Designing an antibody Fv against a Corynebacterium CHY-type domain protein

The target is a CHY-type domain-containing protein from Corynebacterium, or possibly one domain of it.

Target sequence: MKIRGAIDAEGRCKHWHSPLDVVANKCANCGEYFACALCHAELTDHEFGPMLVDAPAALCGSCDLEMDYRLYSSVEACPQCGHMFNPGCSAHAGIYFQVTS

The site combines loop residues, including Trp16, His17, Ser18, Asp21 and Asn86, with helical ones, including Ala37, Leu38, His92, Ile95 and Tyr96. The binder is an antibody Fv.

Starting design: VH: QVQLQQWGAGLLKPSETLSLTCAVYGGSFSHYYWSWIRQPPGKGLEWIGEISPSGSTKYNPSLKSRVTMSVDTSKNQFSLKVSSVTAADTAVYFCARIVGDFGEMDVWGKGTTVTVSS VL: QSVLTQPPSASGTPGQRVSISCSGSSSYTGKYIVWWYQQLPGTAPKLLIFFNKRRPSGVPDRFSGSKSGTSASLAISGLRSEDEADYYCAARDLKENIDVFGTGTKVTVL

Computed backbone of the complex, before any changes:
Amino acid sequence: MKIRGAIDAEGRCKHWHSPLDVVANKCANCGEYFACALCHAELTDHEFGPMLVDAPAALCGSCDLEMDYRLYSSVEACPQCGHMFNPGCSAHAGIYFQVTS
Amino acid sequence: QVQLQQWGAGLLKPSETLSLTCAVYGGSFSHYYWSWIRQPPGKGLEWIGEISPSGSTKYNPSLKSRVTMSVDTSKNQFSLKVSSVTAADTAVYFCARIVGDFGEMDVWGKGTTVTVSS
Amino acid sequence: QSVLTQPPSASGTPGQRVSISCSGSSSYTGKYIVWWYQQLPGTAPKLLIFFNKRRPSGVPDRFSGSKSGTSASLAISGLRSEDEADYYCAARDLKENIDVFGTGTKVTVL
């Protein structure tokens, strides 16, 4: 999977590159995965668009598993490869997906 | 509930080194980035820098030559040193938690007043 | 140089709408992600808005953020006496990869 803004094979970027920063999110307005929101702002000329909740739009950069909102918001680690996720990603899951507020 | 407790010497003489520590309670240290921010009396907020839990740093260019931040993961702590202080370094100093991806500072310490006198 | 300029003050009476602008010089990308922080008298700042317009849990919906180009705005509708505080915008300078706070706005409730 291509992750825009990544500086390594697992999706870390120049803004956020701790060992757990391996989740990428898809923008609904362009259909591409980005390593972080700052990468999207730097690389594009549009706002980050949230995906439908049942769309596979969160990506484990370690193993390329795509996840919808229900799966992504319910896990602390990739259910396929076991790589831990940054819990800050779960704090933002409701922003990357079109959830009711 | 995550809390940030901060401490350090509050009264310094010119040329001394300011040293502050922030401890993280009730939450993960390794899952967030950490920041120091200061506010001189009656003035606005000034970002000092940030540090990853693995020790990677970014500093405000106007302060970079005098600033060092560090982490102690065994104690869930991060620290700030500012060398060669002057009266211009008098401020309230805050530590804060940075949530990755969007970069918001969602939890702040209560502040430590540092005064540089003669 | 100042990167993010805010008016030094704004005021309103209870129930009114107050808006605070946040203006930055164009950087290499020309776009910012903007946060807003509220600082009540004698306290630490508190996150109010992130990602231009998103509210964290617990922030009432009478606080709203918007952005157009390199200019951002915070609006407080239904102004209340507890909204009297200093308000700071902040953004990441994408060229330097550092955070910058705005100059700050003192909101007074008359």

Binder residues are marked VH or VL and numbered sequentially along each chain, without an antibody numbering scheme; unmarked residues belong to the target. Every structure here, like every gain, loss or lack of change, is computed rather than measured. Each design mutates the current lead, the best design so far, which at first is the starting Fv.

What does VL p.Arg54Tyr do, replacing a CDR-L2 arginine that rests on target Ile95? Predicted affinity is much higher, and this design becomes the current lead. The tyrosine lies against the same isoleucine, whose nonpolar surface probably suits an aromatic ring better than a flexible, charged chain.

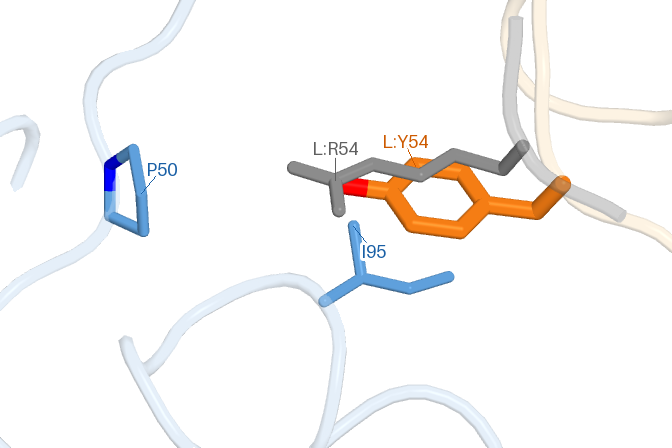
VL p.Arg54Tyr near Pro50 and Ile95, with the old side chain gray, the new one orange and target residues blue. Dashes in these pictures mark polar contacts in a single prediction; the text goes by what most predictions agree on, which may be fewer bonds.

What follows from VL p.Asn97Ser, where the CDR-L3 asparagine hydrogen-bonds to the backbone of Lys14? The mutation is predicted to be neutral and is not kept. Serine makes no lasting contact, suggesting that this bond contributes little.

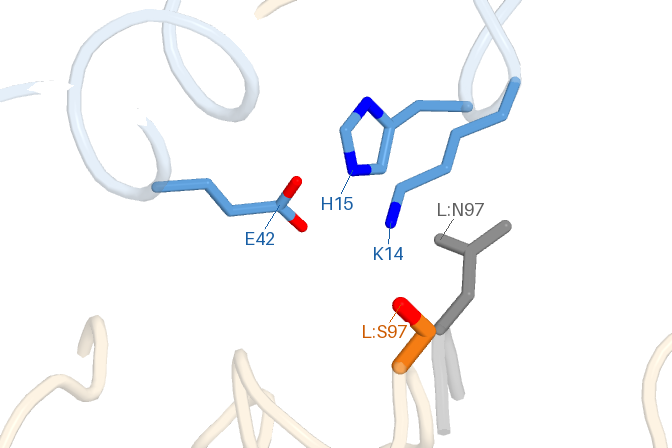
VL p.Asn97Ser beside target Lys14, His15 and Glu42.

How does VH p.Gly100Thr/VH p.Asp101Phe/VL p.Leu94Arg fare? The glycine grazes Trp16, Asn86 and His92, the aspartate hydrogen-bonds to Trp16, Tyr96 and the Ala37 backbone, and the leucine meets Glu42. The set is predicted to weaken binding and is dropped. Threonine bonds to Asp21 and Asn86, arginine still meets Glu42, and phenylalanine packs widely but loses the Tyr96 bond. Added packing may not repay that loss, though no mutation is isolated.

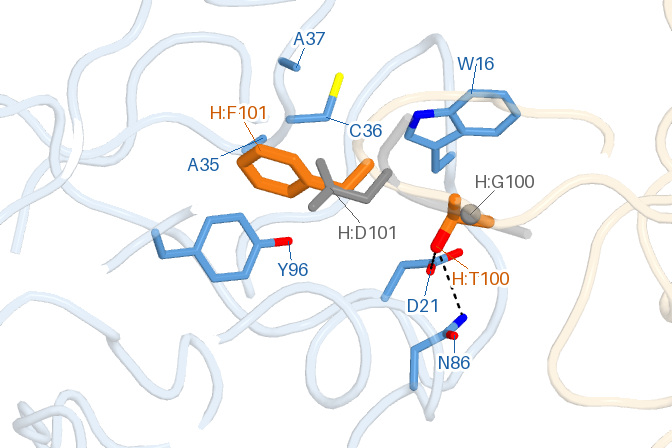
VH p.Gly100Thr/VH p.Asp101Phe among target Trp16, Asp21, Ala37, Asn86 and Tyr96.

What about VH p.Tyr33Leu/VH p.Phe102Tyr/VL p.Asn52Tyr? VH Tyr33 lies on Trp16 and hydrogen-bonds to Asp21 and the backbone of His17 and Ser18. VH Phe102 sits among Ala37, His92, Ile95 and Tyr96, while VL Asn52 has no stable partner. Predicted affinity is much lower, so the current lead stays. The complex cannot be modelled reliably, leaving the new contacts unknown, but leucine's inability to make the tyrosine's hydrogen bonds is one plausible cause.

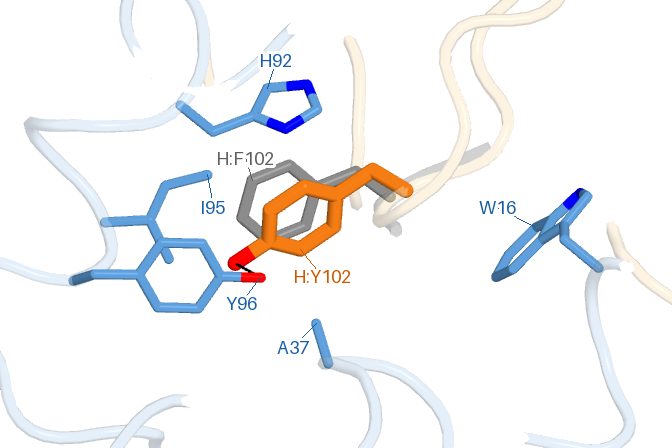
VH p.Phe102Tyr with target Trp16, Ala37, His92, Ile95 and Tyr96.

Does VH p.Ser52Glu matter, at a CDR-H2 serine with no persistent contact? It is expected to leave affinity about the same and is not adopted. Glutamate gains a hydrogen bond to His17, perhaps worth no more than the interactions with water it replaces.

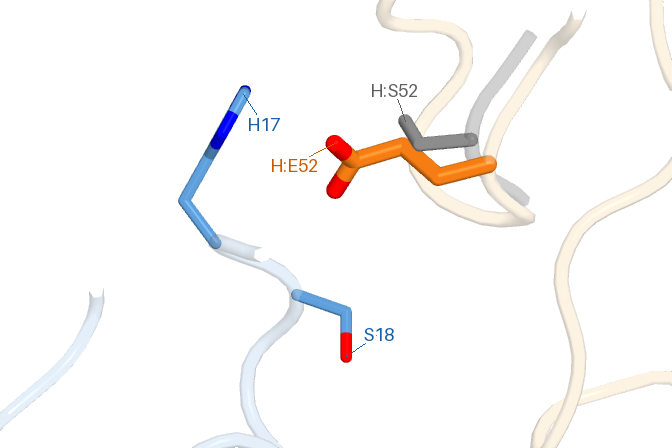
VH p.Ser52Glu next to target His17 and Ser18.

What comes of VH p.Lys58Asn/VH p.Gly100Ser/VL p.Tyr32Trp? The lysine bonds to the backbone of Lys14 and His15, the glycine brushes Trp16, Asn86 and His92, and the tyrosine has no regular partner. The combination is predicted to be neutral, and the current lead stands. Serine meets Trp16 and bonds to Asp21 and Asn86, while neither asparagine nor tryptophan engages the target. Gains and losses may cancel.

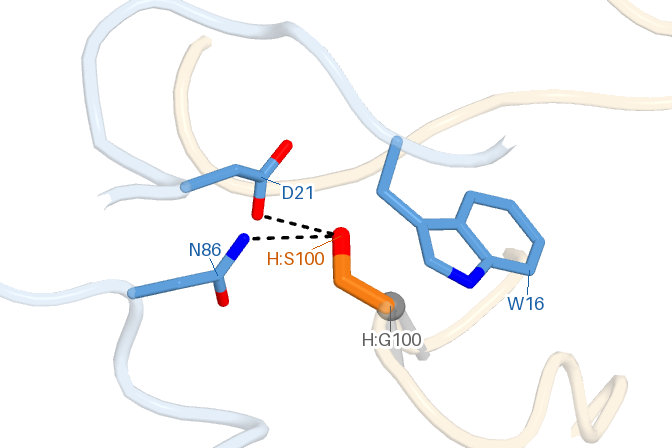
VH p.Gly100Ser among target Trp16, Asp21 and Asn86.

What happens with VH p.Tyr33Thr/VH p.Ser56Arg, where the tyrosine engages Trp16, His17, Ser18 and Asp21 and the serine bonds to His17? The pair is predicted to be strongly deleterious and is discarded. No trustworthy binding geometry emerges. Threonine is probably too short to stand in for tyrosine, although the arginine could also be responsible.

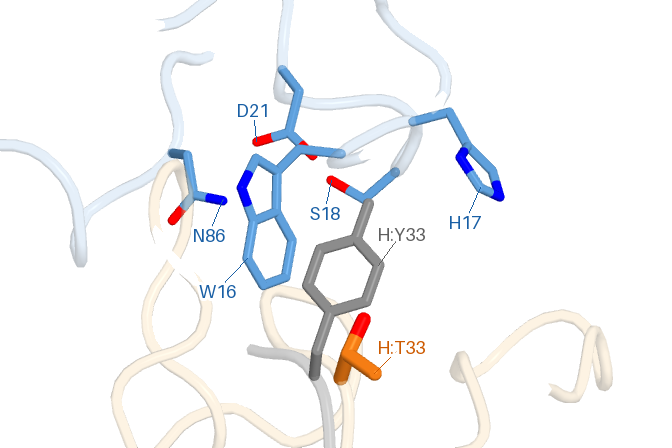
VH p.Tyr33Thr beside target Trp16, His17, Ser18 and Asp21.

How about VH p.Gly103Leu/VL p.Phe51Tyr/VL p.Tyr54Leu? The glycine just reaches Trp16, both aromatic residues lie against Ile95, and the phenylalanine also meets Phe48. These mutations are expected to reduce affinity greatly, and none is kept. The Fv's placement is too uncertain to read contacts from. Crowding near Trp16 and the loss of a ring beside Ile95 are both possible causes.

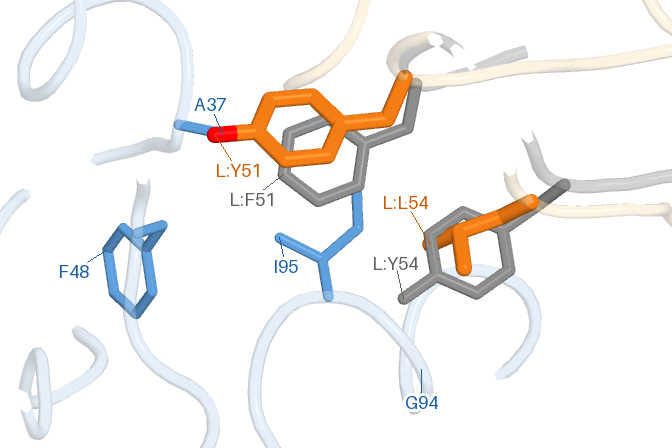
VL p.Phe51Tyr/VL p.Tyr54Leu with target Ala37, Phe48 and Ile95.

What is the effect of VH p.Ser30Asn/VH p.Ser52Glu/VH p.Gly100Pro? Neither serine holds a contact, and the glycine only skims Trp16, Asn86 and His92. The trio is predicted to strengthen binding and becomes the current lead. Proline nestles against Trp16 and Asn86, glutamate bonds to His17, asparagine stays unengaged, and VH Asp101 gains a bond to His92. Since the glutamate alone is predicted to be neutral, proline filling space and stiffening CDR-H3 is a plausible explanation, but its share is not isolated.

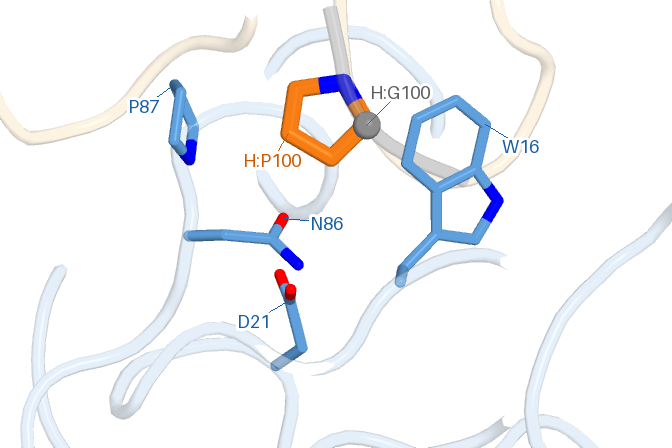
VH p.Gly100Pro among target Trp16, Asp21, Asn86 and Pro87.

What does VH p.Glu104Asp do to a CDR-H3 glutamate that both packs against His92 and hydrogen-bonds to it? Predicted affinity is much lower, so glutamate stays. Aspartate retains both interactions, although VH Pro100 loses its packing against Trp16 and CDR-H1 contacts shift. The shorter chain may pull the loops out of position, but the local contacts do not explain so large an effect.

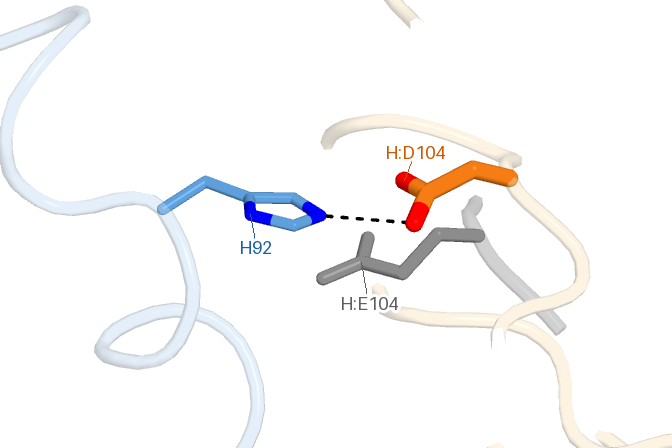
VH p.Glu104Asp next to target His92.

Where does VH p.Pro100Arg/VL p.Tyr54Ile/VL p.Leu94His leave the Fv? The proline contacts Trp16 and Asn86, the tyrosine Ile95, and the leucine Ala41 and Glu42. This design is predicted to be harmful and is set aside. Arginine forms a salt bridge with Asp21, isoleucine still meets Ile95, and histidine bonds through its backbone to Lys14. However, VH Asp101 loses its hold on His92; that, or the missing ring at VL 54, may outweigh the additions.

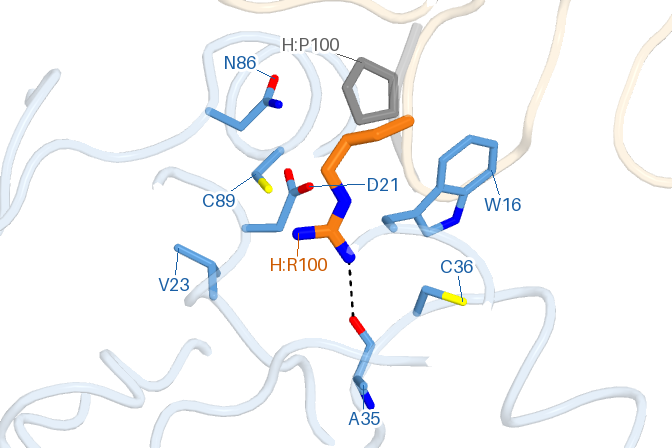
VH p.Pro100Arg with target Trp16, Asp21, Ala35, Asn86 and Cys89.

And VH p.Val99Asn, at a valine in light contact with Trp16, Gly88, Ala91 and His92? It is expected to reduce affinity and is not carried forward. Asparagine remains loosely engaged, while VH Asp101 and VH Glu104 stop packing against His92. The branched, nonpolar valine may help shape the loop for its neighbours.

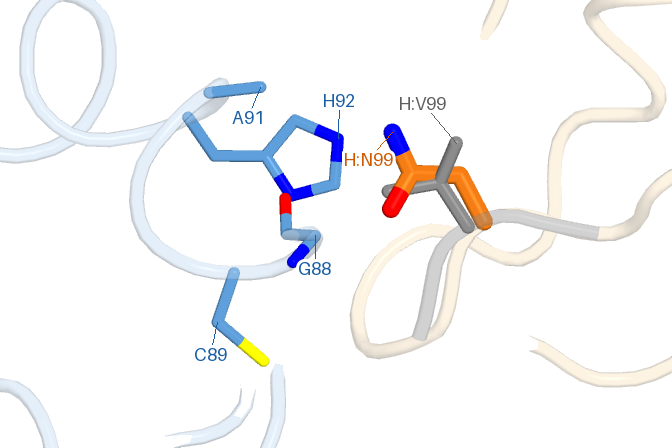
VH p.Val99Asn near target Gly88, Ala91 and His92.

What results from VH p.His31Val/VH p.Lys58Ser/VH p.Pro100Trp? The histidine rests on Leu20 and Pro87, the lysine bonds to the His15 backbone, and the proline meets Trp16 and Asn86. Predicted affinity is essentially unchanged, and the current lead remains. Valine preserves the histidine's packing, serine loses the lysine's bond, and tryptophan extends to Asp21, Gly88 and Cys89. There seems to be room for a large ring, though VH Asp101's lost contact with His92 may offset any gain.

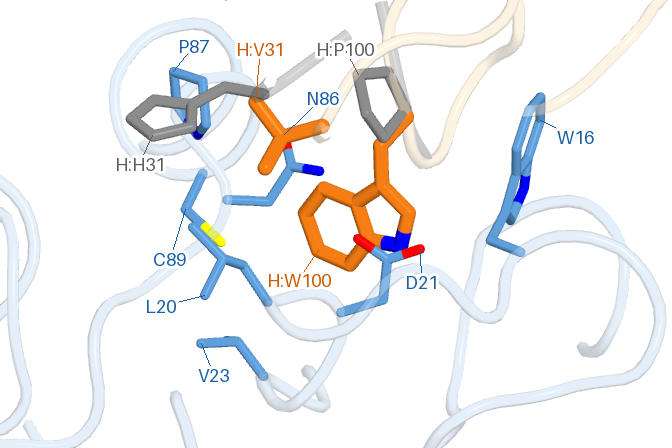
VH p.His31Val/VH p.Pro100Trp among target Trp16, Leu20, Asp21, Asn86 and Pro87.

How does VH p.Lys58Ile/VL p.Ile33Val turn out, given a lysine bonded to the His15 backbone and an isoleucine against Ala37, Leu38 and Ala41? The pair is predicted to be beneficial and becomes the current lead. VH Ile58 has no lasting contact, VL Val33 only grazes Leu38 and Ala41, and VH Pro100 now reaches Pro87. The Fv may settle differently, but the contacts neither explain the gain nor assign it to one mutation.

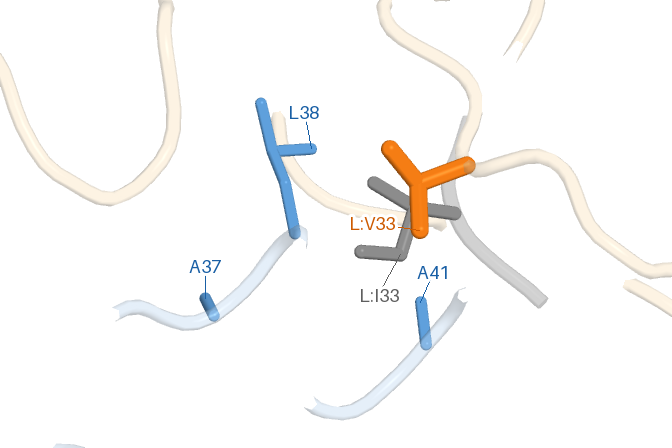
VL p.Ile33Val beside target Ala37, Leu38 and Ala41.

What of VH p.Asp101Pro, where the aspartate hydrogen-bonds to His92, Tyr96 and the Ala37 backbone? It is predicted to weaken binding sharply, so aspartate is retained. Proline keeps a backbone bond to Trp16 and touches Cys36 and His92, but the side-chain hydrogen bonds disappear. This pocket appears to need a polar acceptor, which neither proline nor the earlier phenylalanine offers in its side chain.

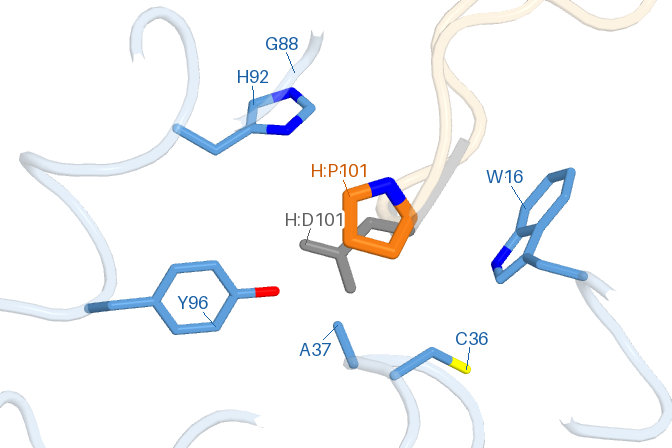
VH p.Asp101Pro with target Trp16, Cys36, Ala37, His92 and Tyr96.

What does VH p.His31Phe/VH p.Tyr33Trp/VL p.Lys31Ile bring? The histidine contacts Leu20 and Pro87, the tyrosine bonds to His17, Ser18 and Asp21, and the lysine bonds to the Glu42 backbone. The set is predicted to be very harmful and is rejected. Phenylalanine lies along Ser18, Pro19 and Leu20, isoleucine disengages, and tryptophan retains only the packing against Trp16. Losing the tyrosine's hydrogen bonds is a likely contributor.

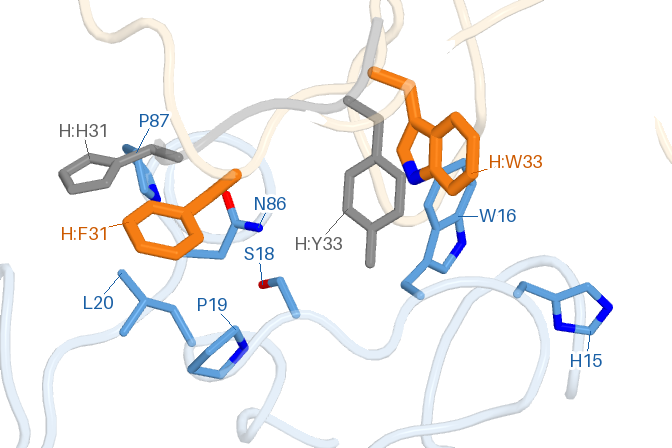
VH p.His31Phe/VH p.Tyr33Trp near target Trp16, Ser18, Pro19, Leu20 and Pro87.

How does VH p.Tyr33His/VH p.Pro100Ser compare, changing that same tyrosine and a proline resting on Trp16, Asn86 and Pro87? Predicted affinity is far lower, and the current lead is unchanged. Histidine touches only Trp16, serine bonds to His92, and VH Asp101 loses its bonds to Trp16 and Ala37. A ring alone seems insufficient at VH 33, though a looser CDR-H3 may share the blame.

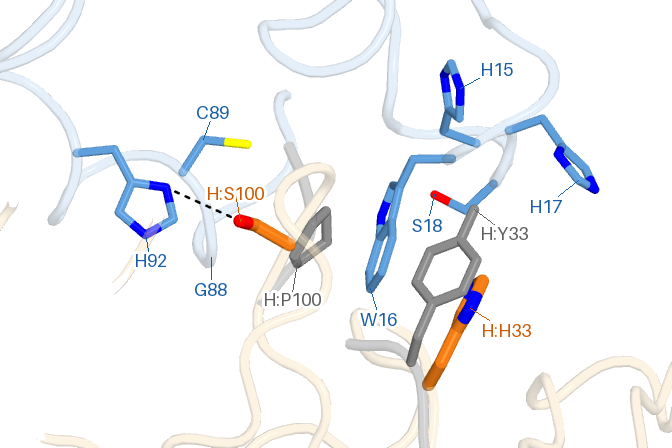
VH p.Tyr33His/VH p.Pro100Ser among target Trp16, His17, Ser18 and His92.

The best design overall carries VH p.Ser30Asn/VH p.Ser52Glu/VH p.Lys58Ile/VH p.Gly100Pro/VL p.Ile33Val/VL p.Arg54Tyr. Its predicted affinity is much higher than that of the starting Fv, and its interface is modelled with confidence.

Final design: VH: QVQLQQWGAGLLKPSETLSLTCAVYGGSFNHYYWSWIRQPPGKGLEWIGEIEPSGSTIYNPSLKSRVTMSVDTSKNQFSLKVSSVTAADTAVYFCARIVPDFGEMDVWGKGTTVTVSS VL: QSVLTQPPSASGTPGQRVSISCSGSSSYTGKYVVWWYQQLPGTAPKLLIFFNKYRPSGVPDRFSGSKSGTSASLAISGLRSEDEADYYCAARDLKENIDVFGTGTKVTVL

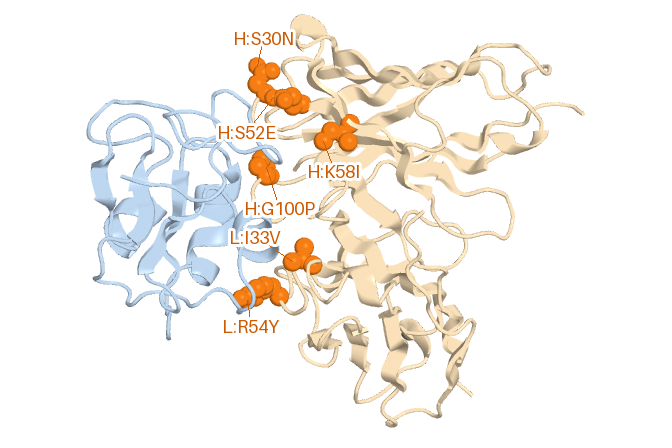
The whole final complex, with the target pale blue, the binder pale orange and side chains that differ from the start as orange spheres.

What, then, does this target want from a binder? The predictions favor aromatic rings around Ile95, supplied by VH Phe102, VL Phe50 and VL Tyr54, the last being the only gain traced to a single mutation. In CDR-H3 they favor aspartate at VH 101, bonding to Ala37, His92 and Tyr96, with the longer glutamate at VH 104 and valine over asparagine at VH 99. They also favor tyrosine at VH 33, which packs against Trp16 while bonding to the surrounding loop. Every design replacing it has much lower predicted affinity, although each carries other mutations too.

Proline at VH 100, isoleucine at VH 58 and valine at VL 33 are favored as parts of combinations, and VH 100 appears to tolerate several sizes. The predictions argue against trading the polar networks of VH Tyr33 and VH Asp101 for packing, shortening VH Glu104, or assuming that an extra hydrogen bond or salt bridge will improve a design.